# Substitutions in a minibinder against a DUF1450 protein

The surface in question runs across strands, loops and a little helix, and mixes hydrophobic side chains with cysteines and charged groups. It belongs to a DUF1450 domain-containing protein from a Bacillota bacterium.

Target sequence: MEVLFCRENLAMMGREALEKLMQIDNSPLRIQEVKCIIACSECATHHIARFNGQLVVAETAAELVKEILTLAGLDKN

Starting binder, 70 residues: GPPPKMFRLIYVPDGSDEPDELYFGEPDIDTVEDAKAYYESHRAEFEKALKKNGVSDVDKVDIKFELVPN

Computed backbone of the complex, before any changes:
Amino acid sequence: MEVLFCRENLAMMGREALEKLMQIDNSPLRIQEVKCIIACSECATHHIARFNGQLVVAETAAELVKEILTLAGLDKN
Amino acid sequence: GPPPKMFRLIYVPDGSDEPDELYFGEPDIDTVEDAKAYYESHRAEFEKALKKNGVSDVDKVDIKFELVPN
């Protein structure tokens, strides 16, 4: 399971979501930073990432983390 | 299940001697041919990304697509 972050988005919106995902012990998530993930409509104004190619857009870092964990099946139910 | 598929769009920015890369994918994009079709159907978003990343004339830029190996 791959999570791509955009370097420009991290610089503008903060690295909190990336750091929270990196703290998960024994996580199956492979986290990468790349130059651009082709989401220019959202890149400057929202927290964004791609999960297995799928664009995820959130208002906050906490919401971005929550949605990624839901998509990955790593959230607690 | 199979690993997720990601693609590079490879281009040369204006005034650069070296190629650069943009990354994308969707759950239903499996081949380079699919990636090309996705690019053509979503040109506006890709052209915004190219202009932001150093391309002044998106109609004249040479681009290539590669599957990102896992």

Every structure and effect here comes from a computed prediction of the interface, with nothing measured. Each candidate is built on and compared with the parent, the best design so far. The first parent is the starting binder, which the prediction cannot place reliably on the target.

## E21M and E26D

This pair likely leaves complex formation about the same, and the parent stays. Binder M21, in the second strand, finds no lasting contact, while loop residue D26 only grazes target G53.

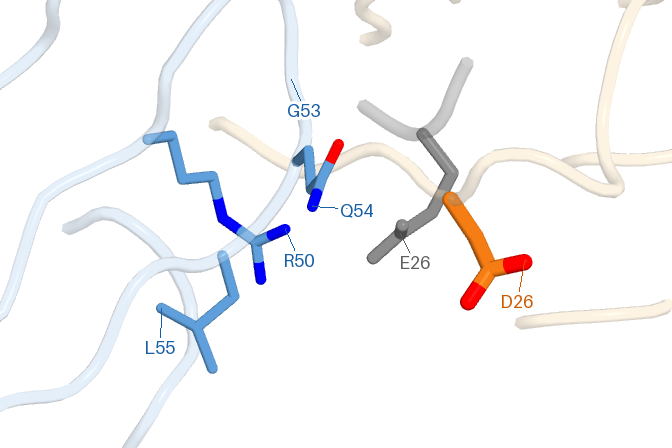
E26D near target R50, G53 and Q54, with the old side chain gray, the new one orange and target residues blue. Throughout, dashed lines are the polar contacts of just the one model drawn; some don't hold up in repeat predictions, and the text doesn't count them.

## D20G, G25Q and K52Y

The predicted outcome for target engagement is a loss. These substitutions touch the binder's second strand, the following loop and the helix, respectively. Neither parent nor candidate docks convincingly, so contacts offer no explanation.

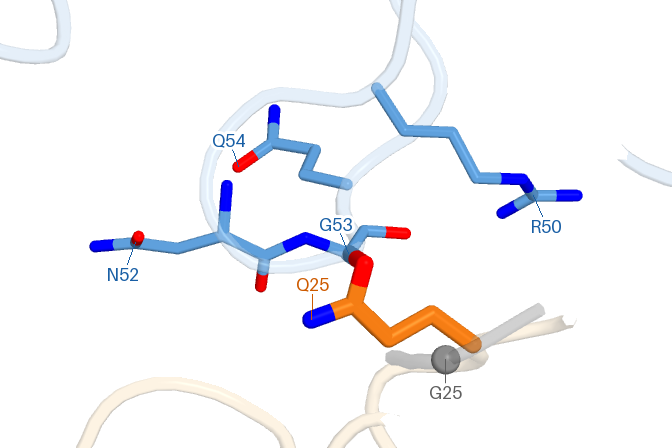
G25Q with target R50, N52, G53 and Q54.

## Y23P, E26K and A49L

Following these substitutions, the target is expected to be bound worse than by the parent. Placement remains uncertain. Proline lacks a backbone NH and generally suits strands poorly, so Y23P is one possible cause.

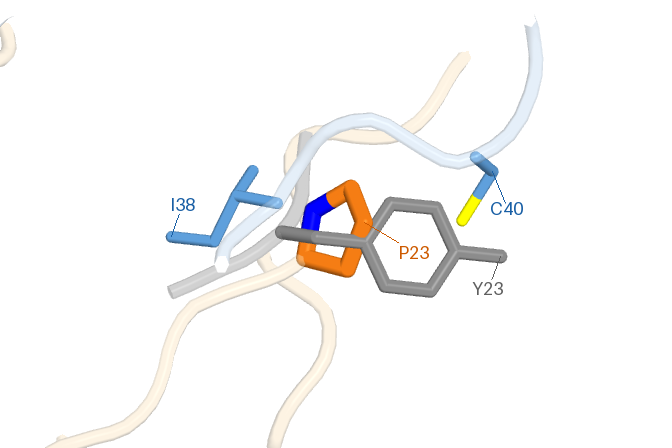
Y23P near target I38 and C40, with the old binder laid onto the new pose.

## K48N and A49R

Predicted affinity turns out lower with these two helix substitutions. They shift a positive charge along by one position, but there is no dependable complex in which to read the effect.

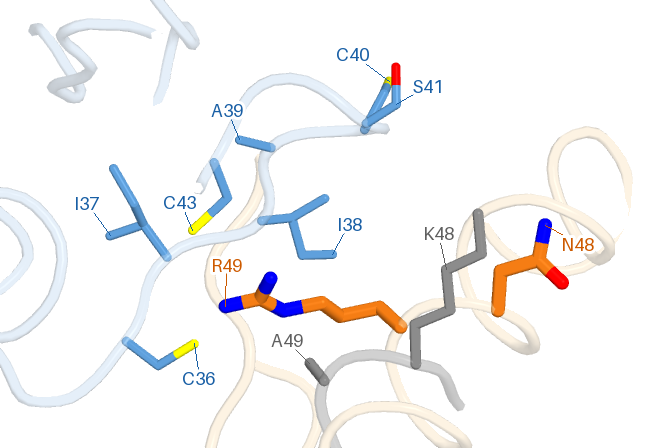
A49R and K48N beside target C36 through S41.

## G25R, E45Q and A49R

This trio likely disfavors complex formation. It makes the binder's loop and helix more positive, and docking is still unresolved. Both candidates containing A49R lose, though neither tests it alone.

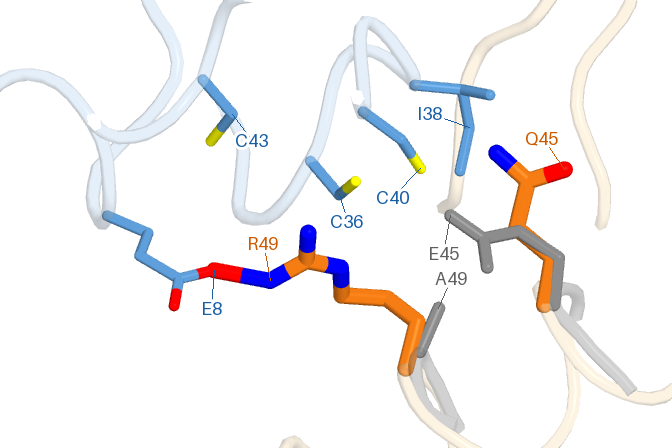
E45Q and A49R near target E8, I38 and C40, with the old binder laid onto the new pose.

## M6L, D20E and K48R

The modelled result is a large improvement in engagement, and this candidate becomes the parent. A defined interface appears. Binder loop residue L6 nestles against target L4, N52 and G53, strand residue E20 brushes target K35, and helix residue R48 rests on target C40.

Each substitution preserves the residue's chemical class while changing its shape or reach. That suggests a matter of fit, though none can be credited individually.

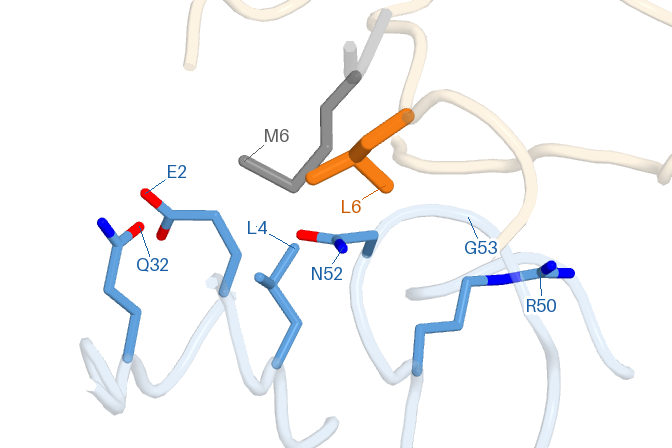
M6L among target L4, R50, N52 and G53.

## L6F and G25V

With this pair, the target is predicted to be bound far worse than by the parent, and the defined placement disappears. Phenylalanine may be too bulky for the spot binder L6 fills. The backbone of binder G25 hydrogen bonds to target R50 in the parent, and valine could restrict the loop shape this requires.

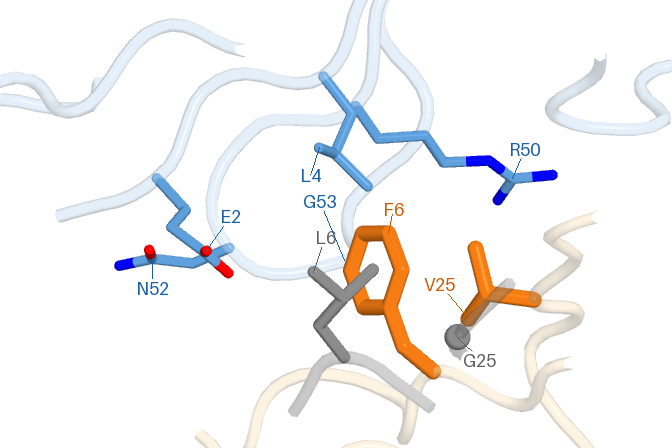
L6F and G25V near target L4, R50, N52 and G53.

## E45L and K52H

Computed affinity comes out higher, and both helix substitutions carry forward. Binder E45 lies against target I38, whereas L45 reaches both I38 and C40. Binder K52 forms a salt bridge with target E8, which H52 trades for a hydrogen bond plus packing. Either added contact could account for the gain.

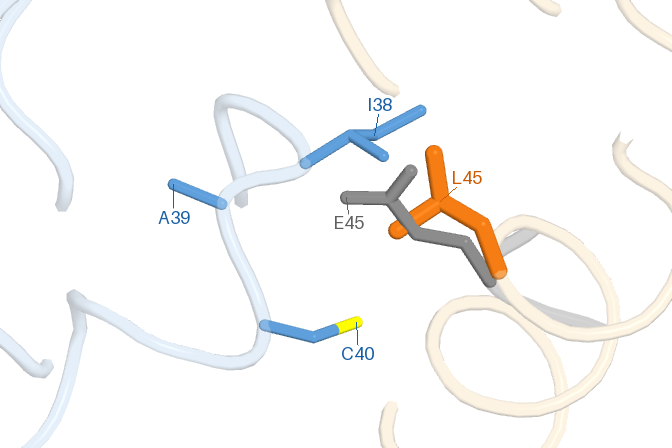
E45L beside target I38, A39 and C40.

## L22Q and L45F

These substitutions likely disfavor complex formation strongly, and the binder no longer settles into a reliable position. In the parent, binder L22 covers target C36 and I38 from the second strand, while L45 meets I38 and C40. Polar glutamine may suit this hydrophobic patch poorly, or the phenyl ring may crowd it.

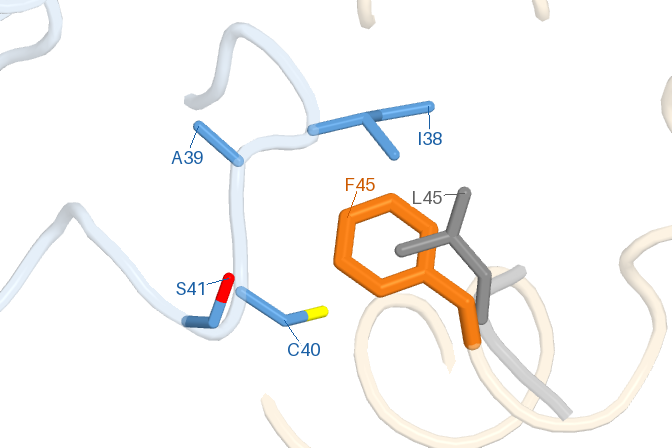
L45F near target I38 and C40, with the variant laid onto the earlier design's pose.

## P3W, P4N and L45M

The predicted effect on engagement is a large loss. Binder M45 keeps leucine's contacts, but the N-terminal loop rearranges. W3 lies on target M1 and N52, where P3 met F51, and N4 moves P4's backbone hydrogen bond from target G53 to N52.

Binder L6 also loses target N52, and binder A49 loses target I38. A displaced loop is a plausible cause.

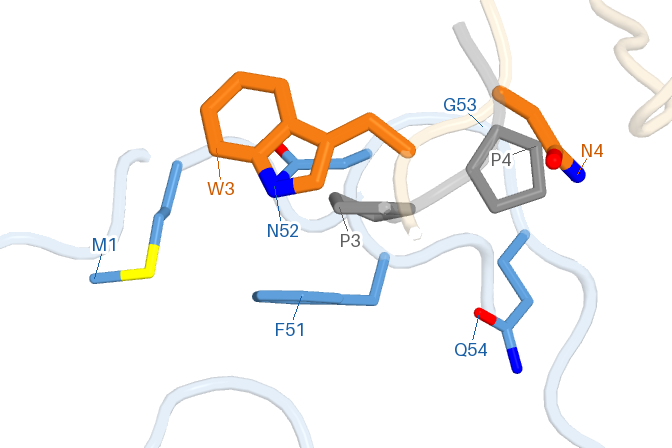
P4N and P3W with target M1, F51, N52 and G53.

## P3L, K5P and N53H

After these substitutions, the target should be bound better, according to the prediction, and all three are kept. Binder L3 retains proline's contact with target F51, a natural partner for leucine. Position 5 still only skims target G53.

On the helix, H53 touches target C36 as well as the K35 that asparagine reached. This broader coverage may help, even though binder A49 loses target I38.

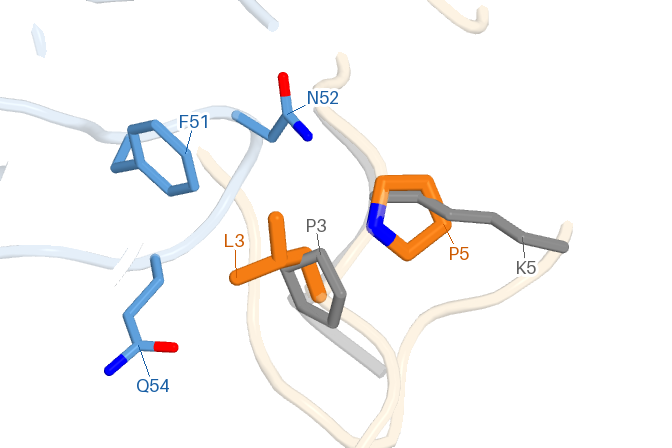
P3L and K5P near target F51, N52 and Q54.

## E26H and L45E

Expected affinity turns out higher, making this the new parent. Binder position 26 stays at the fringe of target G53. L45, by now touching only target I38, gives way to a glutamate that contacts I38 and C40 and hydrogen bonds to the C40 backbone, despite the like charge of target E42 nearby. Binder L3 gains target M1, and binder L22 swaps target C36 for K35.

Position 45 has now appeared in a gain in both directions, so the earlier improvement may owe more to K52H.

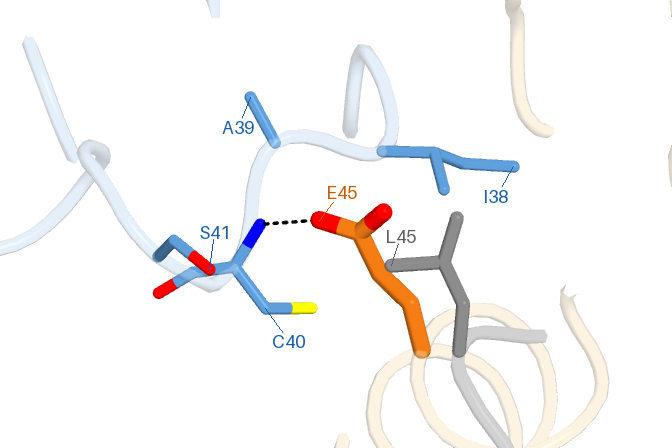
L45E beside target I38, A39, C40 and S41.

## P4T, Y23E and G25S

This set likely disfavors complex formation by a wide margin. Binder Y23 spans target L4, V34 and I37 and pairs backbones with C36, but E23 keeps only V34. Binder T4 bonds to the backbone of target N52 instead of G53, and S25 loses glycine's hydrogen bond to target R50.

Binder L3 and L6 shed contacts too. A new hydrogen bond from binder Y11 to target K35 apparently cannot compensate.

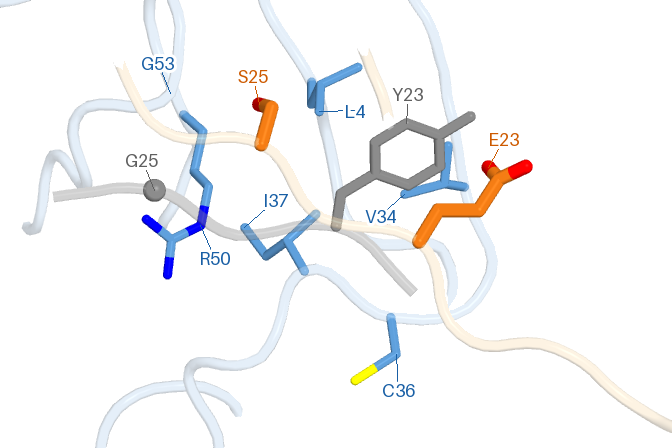
Y23E and G25S with target L4, V34, C36, I37 and R50.

## Y39M and H52K

The computed outcome for engagement is a loss. Binder helix position 39 has no persistent target contact with either residue. K52 restores the salt bridge to target E8 but gives up histidine's packing, and binder L3 loses target M1. This again hints that histidine suits E8 better, although Y39M could act through the binder's fold.

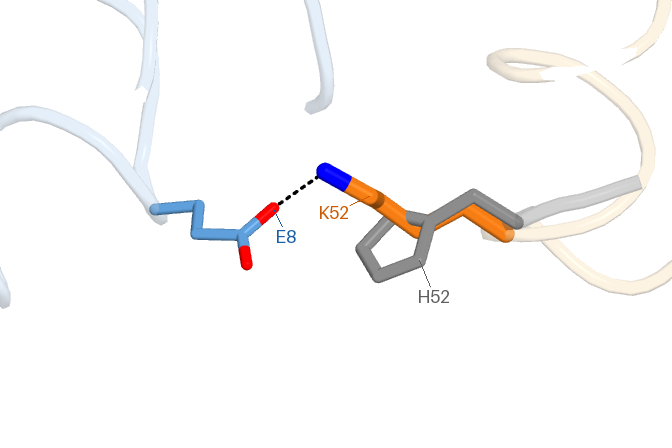
H52K facing target E8.

## Y11N and Y23A

Following this pair, the target is predicted to be bound far worse, with no trustworthy placement left. Binder Y11, in the first strand, only brushes target K35, whereas Y23 covers target L4, V34 and I37. Losing that ring is the likelier cause, though Y11 may also support the fold.

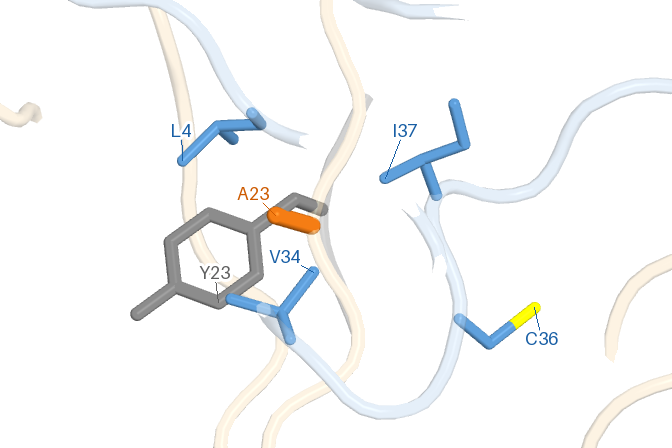
Y23A with target L4, V34, C36 and I37.

## L6N and F46L

Modelled affinity ends up far lower. Binder N6 still meets target L4 and N52 and adds a hydrogen bond to the G53 backbone, but binder P4 loses its own bond to G53 and its packing on G53 and Q54. On the helix, L46 keeps phenylalanine's contact with target I38, and A49 regains that contact. The disturbed loop seems the stronger explanation.

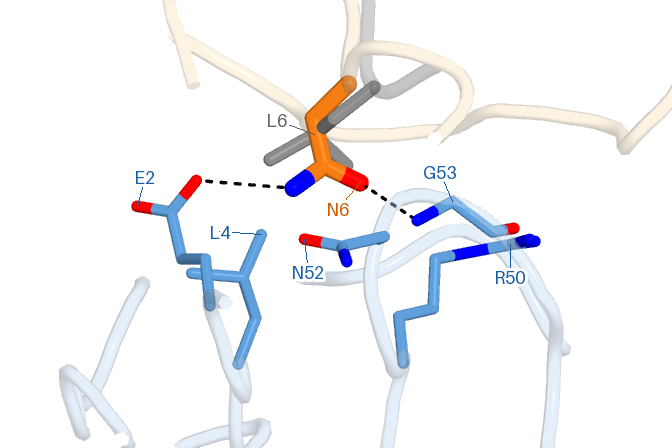
L6N among target L4, R50, N52 and G53.

## The resulting design

The best design overall is the E26H and L45E candidate, which has a confidently modelled interface and is predicted to bind far better than the start. It carries P3L, K5P, M6L, D20E, E26H, K48R, K52H and N53H, with position 45 back at glutamate.

Final sequence: GPLPPLFRLIYVPDGSDEPEELYFGHPDIDTVEDAKAYYESHRAEFERALKHHGVSDVDKVDIKFELVPN

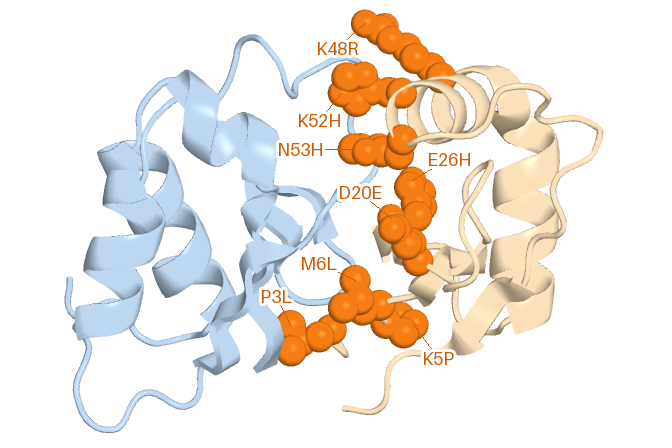
The final complex, with the target pale blue, the binder pale orange and side chains that differ from the start as orange spheres.

## What this target wants

The predictions favor three groups of binder contacts, all inferred from combined substitutions. In the N-terminal loop, leucine at 3 covers target M1, F51 and N52, proline at 4 bonds through its backbone to target G53, and leucine at 6 meets target L4.

Along the second strand, they favor aromatic Y23 over target L4, V34 and I37, hydrophobic L22 and F24 on target I38, and acidic E20 in a salt bridge with target K35. Just beyond, glycine at 25 offers its backbone to target R50.

On the helix, F46 joins in around target I38, and R48 rests on target C40. Position 45 accepts leucine or glutamate, the latter also bonding to the C40 backbone. Histidines at 52 and 53 suit target E8 and the K35–C36 pair, respectively.

The predictions discourage replacing binder P4, Y23 or G25, putting an aromatic or polar residue at 6, and making 22 polar. Around this largely hydrophobic site, a new hydrogen bond or salt bridge appears to be a poor trade for established packing and backbone pairing.